Changing a nanobody against mycothiol acetyltransferase

The target is bacterial mycothiol acetyltransferase: MIMPLSAEDLGRVLEIERASFSDPWSLPSFESSLSFEDSCCWGWKENGLLNGYLIANACQDEMQILNVAVAPESRRHGIGHALLKHSIQWARNNQVGRIFLEVRSSNQAAIGLYRSFGFKPVYTRKKFYYDPVEDAYVMLLDLEGENEEAKSTGPDSQTG

The starting nanobody, numbered sequentially like the target: QVQLQESGGGLVQAGGSLRLSCAASGTISRFVRMGWYRQAPGKERELVAGINSYGSTNYADSVKSRFTISRDNAKNTVYLQMNSLKPEDTAVYYCAAFLLTKPGADYWGQGTQVTVSS

Here is the predicted structure of the unmutated complex.
Amino acid sequence: MIMPLSAEDLGRVLEIERASFSDPWSLPSFESSLSFEDSCCWGWKENGLLNGYLIANACQDEMQILNVAVAPESRRHGIGHALLKHSIQWARNNQVGRIFLEVRSSNQAAIGLYRSFGFKPVYTRKKFYYDPVEDAYVMLLDLEGENEEAKSTGPDSQTG
Amino acid sequence: QVQLQESGGGLVQAGGSLRLSCAASGTISRFVRMGWYRQAPGKERELVAGINSYGSTNYADSVKSRFTISRDNAKNTVYLQMNSLKPEDTAVYYCAAFLLTKPGADYWGQGTQVTVSS
């Protein structure tokens, strides 16, 4: 079940974070995320156990997915897919027009997952990641583009 | 590498105002979240106010309506306007910056003392 994260979840979040990334976020970074109204902090819980999470910022018509992780023992059970699906549905229901994220250029599994939702690479950040040093793809899901045929109800065609 | 430098602390009478500044040196990612924390003697460091790259803010209940955080992205500077100061606001105030993308990192200033006398 997907639920909002709470402060009580952060111990388990940190366990998953350390197991997932060589450059993990700190406790204060997660605490800060919980305190902002435009932060979206979702967790996957089963039988009282948190097994994955997604952290995003959403403001006006834009969302940035900042962090997604699934506990190693729970991977390949569709938790990452469910978290991403939830965030995209939330974005549609809250008038978000664009979603961005960064991903290691070598992470073909994550890239494939994001592509399956319609994310496309739009920019490369050189040497963005460490341990090891690696480029990031910036990927975009254009929810306004999905409604391209409908968005033309604007005043005229010069809005490109 | 981000380096943070606080200024604007000092001694002020209860009811007075102070404005703290936190200047960031070096390049800041557009995904940096910044904030002010404080630590009174014998107490844990606590959040006072935060601001993200979209300009959204958050405040501790004890300072809500009296303190205002703001950000000047062109100068890489965050401000804390502190009005209607009370003796219980006495603390060392720390500027913090959090990277909310990868790589993740926390940056902290050295702190500036604020002392509110009655």

All structures and binding effects described here are computed, not measured.

The first variant changes the binder's tyrosine 54 to arginine, asparagine 58 to tyrosine and lysine 102 to arginine. On the target, Tyr54 touches Cys59 and Glu62, Asn58 hydrogen-bonds to Ser35, and Lys102 forms a salt bridge with Glu17. Is binding predicted to be more or less avid? Apparently neither, so the starting design remains the parent. The Glu62 and Ser35 hydrogen bonds and the salt bridge vanish, though Arg102's backbone bonds to target Tyr129.

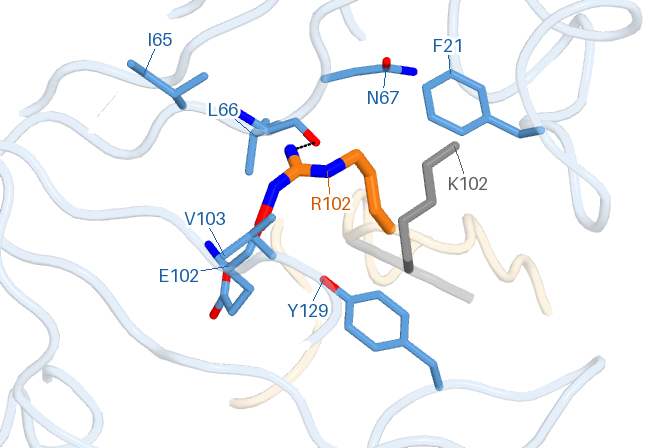
Lysine 102 to arginine near target Phe21 and Tyr129, with the old side chain gray, the new one orange and the target blue. Only one of the repeated predictions is pictured each time, with dashes for its possible hydrogen bonds; the text counts only contacts that most of the models share.

Binder Arg33 hydrogen-bonds to the target's Ser32, Ser33, Ser39 and Asn57, while Gly104 grazes Pro24. Is weaker binding predicted for arginine 33 to leucine with glycine 104 to proline? Yes, it is predicted to be far weaker, with no reliable placement on the target. Proline may distort CDR3, but either change could be responsible.

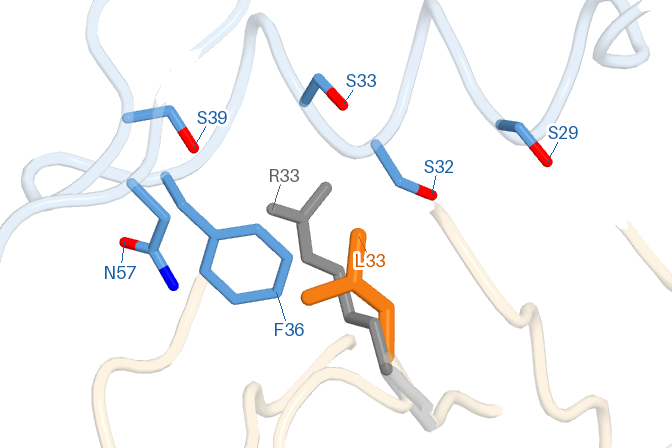
Arginine 33 to leucine near target Ser32, Ser33 and Phe36.

Next come arginine 33 to lysine, glycine 50 to aspartate and asparagine 58 to isoleucine. All three original residues lie by target Phe36, Gly50 only just touching it. Which way is binding predicted to move? Sharply downward, and no dependable complex emerges. One possibility is that a charged aspartate sits poorly beside that ring.

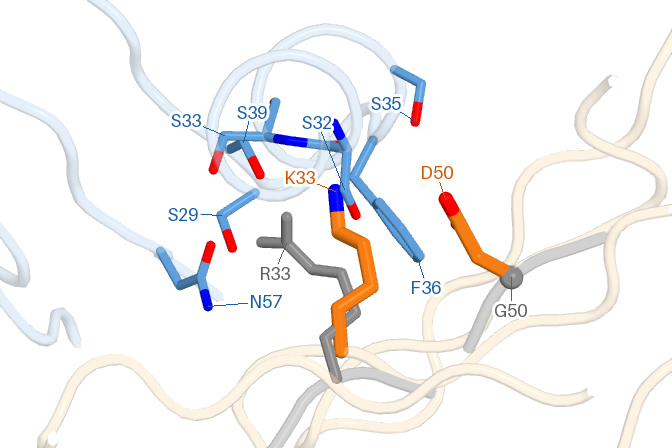
Arginine 33 to lysine and glycine 50 to aspartate, overlaid on the parent's pose near target Ser32 and Phe36.

What about tyrosine 54 to valine, phenylalanine 98 to tyrosine and glycine 104 to threonine, at positions facing the target's Cys59, Pro28 and Pro24 respectively: predicted gain, loss or wash? A large loss. The binding geometry is too uncertain to show which change matters.

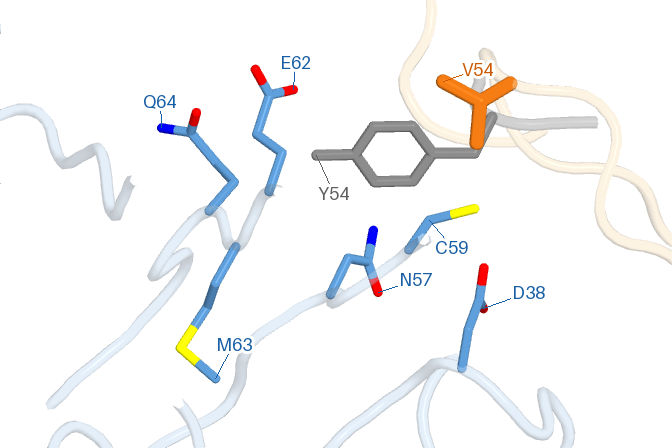
Tyrosine 54 to valine, overlaid on the parent's pose near target Cys59 and Glu62.

Binder Leu100 nestles against the target's Trp25, Ser29 and Leu66. After leucine 100 to methionine, with tyrosine 54 to arginine beside target Cys59, is modelled binding more or less avid? Less avid, it seems. Arg54 bonds to the backbone of target Cys59 and Glu62, but Met100 misses Leu66. Branched leucine may fill this hydrophobic spot better, though the change is not isolated.

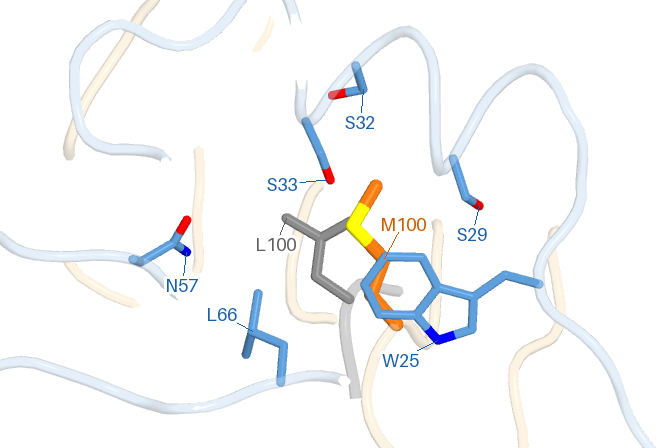
Leucine 100 to methionine near target Trp25 and Leu66.

Binder Phe31 has no consistent partner, while Tyr54 hydrogen-bonds to target Glu62. Is weaker binding expected from phenylalanine 31 to tyrosine with tyrosine 54 to phenylalanine? No, comparable binding is predicted, and the parent stays. Tyr31 bonds to the target's Gln64 and Glu102, while Phe54 gives up Glu62 and leans on Asn57 and Cys59. The effects may cancel, or both be small.

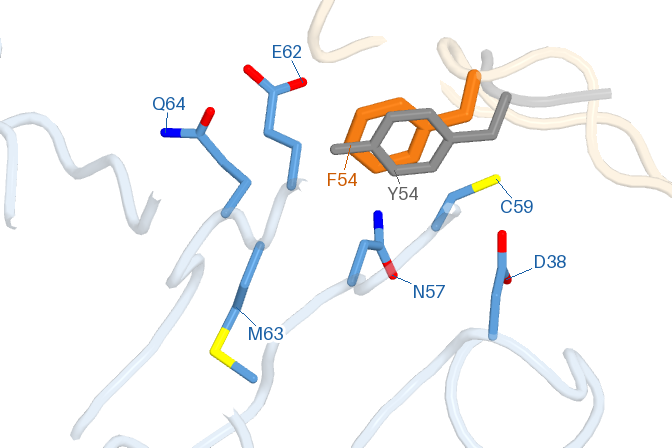
Tyrosine 54 to phenylalanine near target Asn57, Cys59 and Glu62.

Now take tyrosine 54 to tryptophan, asparagine 58 to serine and lysine 102 to arginine, where the old residues contact the target's Cys59, Ser35 and Glu17 respectively. In which direction do they push predicted binding? Upward, making this the new parent. Trp54 covers target Asn57 and Cys59, and Ser58 still bonds to Ser35. Arg102 keeps the Glu17 salt bridge and adds hydrogen bonds to Asn67 and the Asp23 backbone. Arginine brought no overall gain in the first variant, so its value may depend on the accompanying changes.

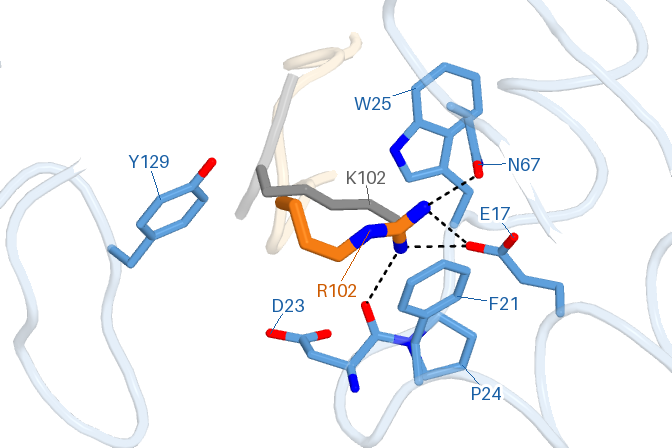
Lysine 102 to arginine near target Glu17, Asp23 and Asn67.

Arginine 102 to proline alters that same side chain, which also rests on target Phe21. Is the prediction a gain, a loss or a wash? A loss. Proline touches the target's Phe128 and Tyr129 but cannot supply the salt bridge or hydrogen bonds, which probably explains the drop.

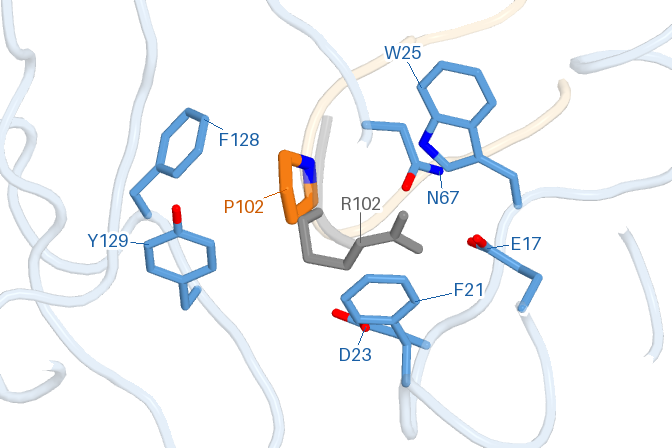
Arginine 102 to proline near target Glu17, Phe21 and Tyr129.

Binder Gly50 and Ile51 brush target Phe36, and Phe98 lies on Pro28 and Ser32. After glycine 50 to glutamate, isoleucine 51 to leucine and phenylalanine 98 to tyrosine, is predicted binding more or less avid? Much less, with no trustworthy docked arrangement. An acid at 50 and tyrosine at 98 have each appeared in an earlier setback, but never alone.

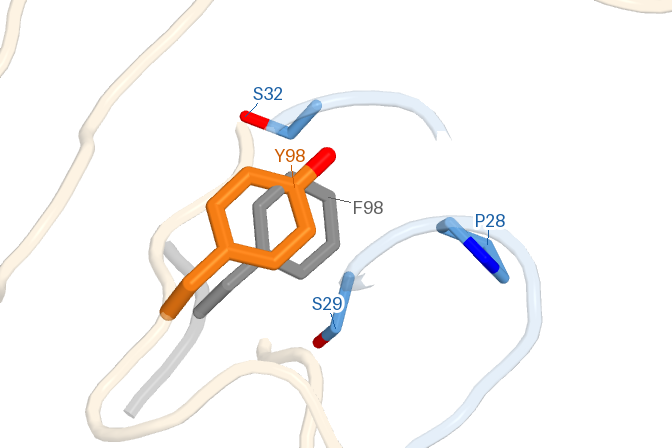
Phenylalanine 98 to tyrosine, overlaid on the parent's pose near target Pro28, Ser29 and Ser32.

Is weaker binding predicted for arginine 33 to alanine, given the arginine's hydrogen bonds to the target's serines and Asn57? No, better binding is predicted, and this becomes the parent. Ala33 touches only target Phe36, while binder Phe98 picks up Ser29. Perhaps those bonds never repaid the cost of confining a long, charged side chain and stripping away its water. The earlier leucine and lysine are bulkier than alanine, and came with other changes.

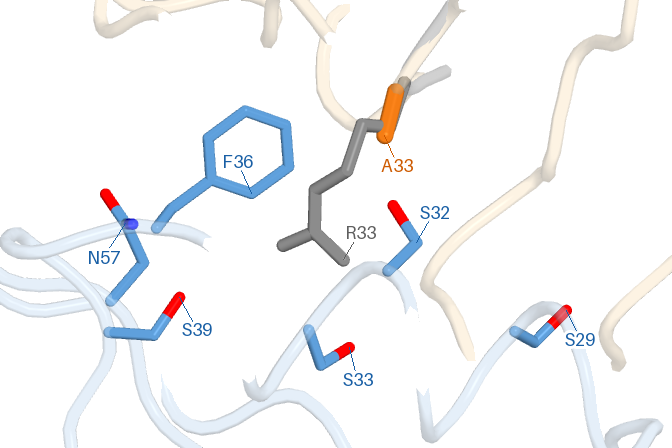
Arginine 33 to alanine near target Ser32, Phe36 and Asn57.

Binder Phe31 now rests on the target's Gln64 and Leu66, and Ser56 skims Asp38. Where do phenylalanine 31 to tryptophan and serine 56 to tyrosine send predicted binding? Downward. Trp31 trades target Leu66 for Glu102, and Tyr56 lies against Asp38. Swapping a hydrophobic partner for an acidic one may hurt, even though binder Arg30 gains a salt bridge to Glu62.

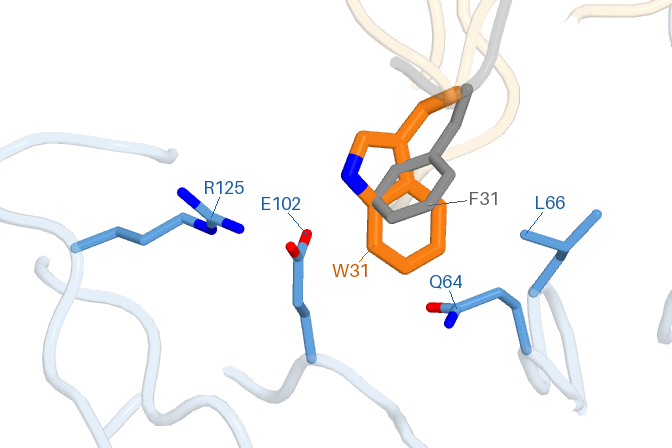
Phenylalanine 31 to tryptophan near target Gln64, Leu66 and Glu102.

Consider arginine 30 to valine, phenylalanine 98 to methionine and proline 103 to isoleucine. On the target, Arg30 sits near the like-charged Arg125, Phe98 spans Pro28, Ser29 and Ser32, and Pro103 meets Asp23, Tyr129 and Tyr130. Computed gain, loss or wash? A heavy loss. Val30 finds no lasting partner, Met98 keeps only Pro28, and Ile103 only Tyr129. Losing proline's rigidity may unsettle CDR3, outweighing any relief of charge repulsion.

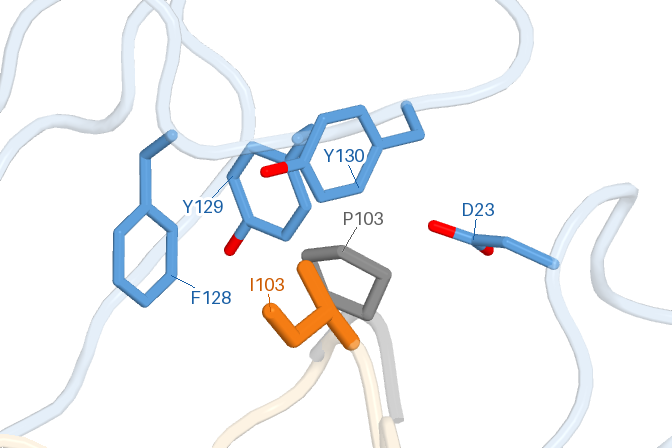
Proline 103 to isoleucine near target Asp23, Tyr129 and Tyr130.

Binder Ser58 hydrogen-bonds to target Ser35, and Phe98 still covers Pro28 and nearby serines. After serine 58 to leucine and phenylalanine 98 to leucine, is modelled binding more or less avid? More avid, it seems, and both carry forward. Leu58 lies against the target's Ser35 and Phe36, and Leu98 touches only Pro28. Binder Gly104 gains a backbone hydrogen bond with target Asp23, so CDR3 may seat better. Methionine made the same contact at 98, so that contact alone cannot explain the gain.

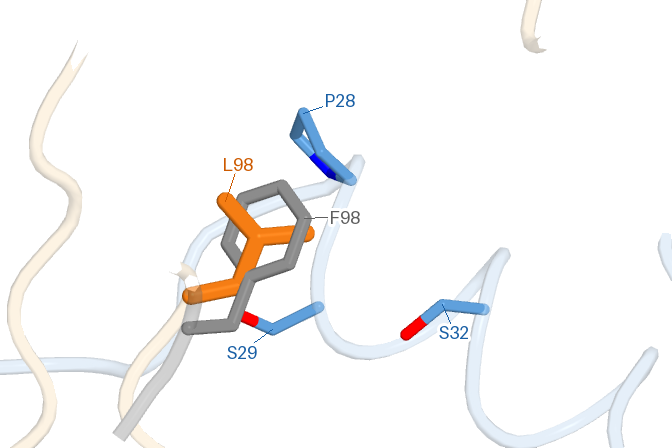
Phenylalanine 98 to leucine near target Pro28, Ser29 and Ser32.

Binder Trp54 now spans the target's Asn57, Cys59 and Leu66. Is weaker binding expected from tryptophan 54 to tyrosine? Yes, it is predicted to be much weaker. Tyrosine falls short of Leu66, and binder Arg30 loses a salt bridge it has formed with target Glu102. The larger ring system probably helps hold this side of the interface together.

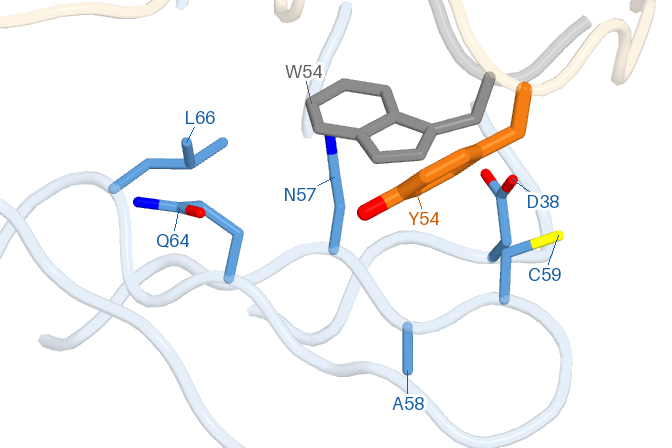
Tryptophan 54 to tyrosine near target Asn57, Cys59 and Leu66.

Binder Ser56 hydrogen-bonds to target Asp38 in this parent, and Arg102 still pairs with Glu17. Which way do serine 56 to alanine and arginine 102 to proline push predicted binding? Steeply downward, leaving no credible bound position. Proline is the likelier cause, having already hurt on its own.

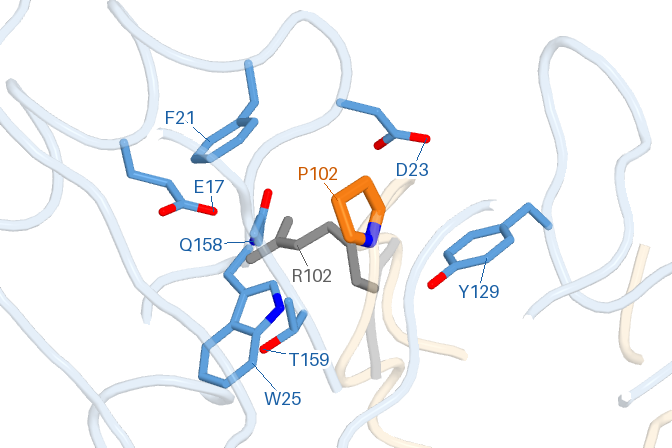
Arginine 102 to proline near target Glu17, Phe21 and Asp23.

And serine 56 to alanine with leucine 58 to serine, where the old residues meet the target's Asp38 and Phe36 respectively: predicted gain, loss or wash? A wash, so the parent stands. Ala56 touches Asp38 without a hydrogen bond, while Ser58 regains its bond to Ser35. Both positions look tolerant, which hints that Leu98 mattered more than Leu58 earlier.

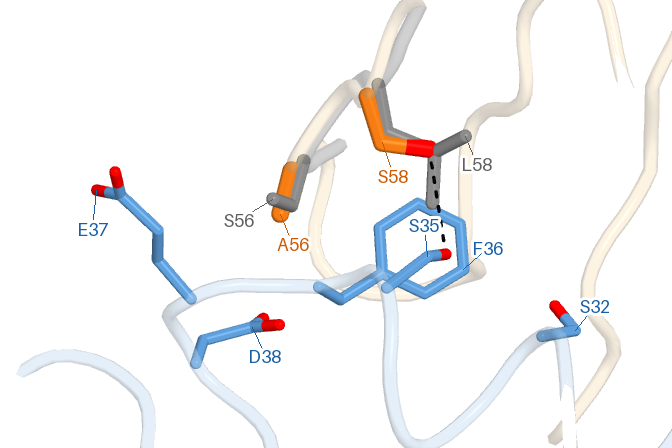
Serine 56 to alanine and leucine 58 to serine near target Ser35, Phe36 and Asp38.

Binder Val32 makes no sustained contact with the target. After valine 32 to asparagine, is predicted binding more or less avid? Apparently neither, and the change is not kept. Asparagine finds no partner either, which probably explains the indifference, though a few CDR3 contacts shift.

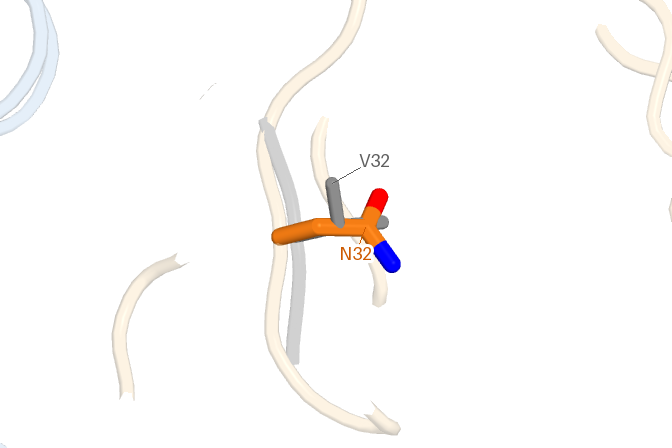
Valine 32 to asparagine, with no target residue close enough to draw.

The best design carries Ala33, Trp54, Leu58, Leu98 and Arg102. It is predicted to bind far better than the starting nanobody, with a confidently modelled interface.

Its sequence is: QVQLQESGGGLVQAGGSLRLSCAASGTISRFVAMGWYRQAPGKERELVAGINSWGSTLYADSVKSRFTISRDNAKNTVYLQMNSLKPEDTAVYYCAALLLTRPGADYWGQGTQVTVSS

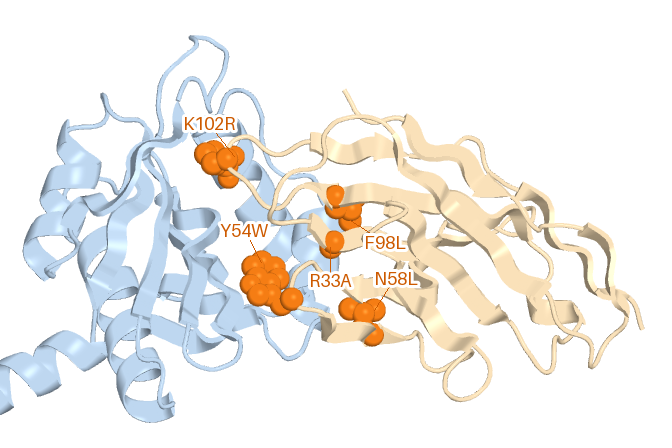
The final complex, with the target pale blue, the binder pale orange and the changed side chains as orange spheres.

For this target, the predictions most clearly favor tryptophan at binder position 54, reaching the target's Asn57, Cys59 and Leu66; a small alanine at 33, beside Phe36; and a long, positive side chain at 102, preferably arginine, facing Glu17 and Asn67. With less certainty, they favor the binder's Phe31 against target Leu66, Leu98 against Pro28, Leu100 against Trp25 and Pro103 against Asp23 and Tyr129. Binder positions 32, 56 and 58 allow some latitude.

The predictions argue against proline at 102 and against shrinking Trp54. Acids at 50, tyrosine at 98 and replacements for Gly104 also look risky, though they were only tried alongside other changes.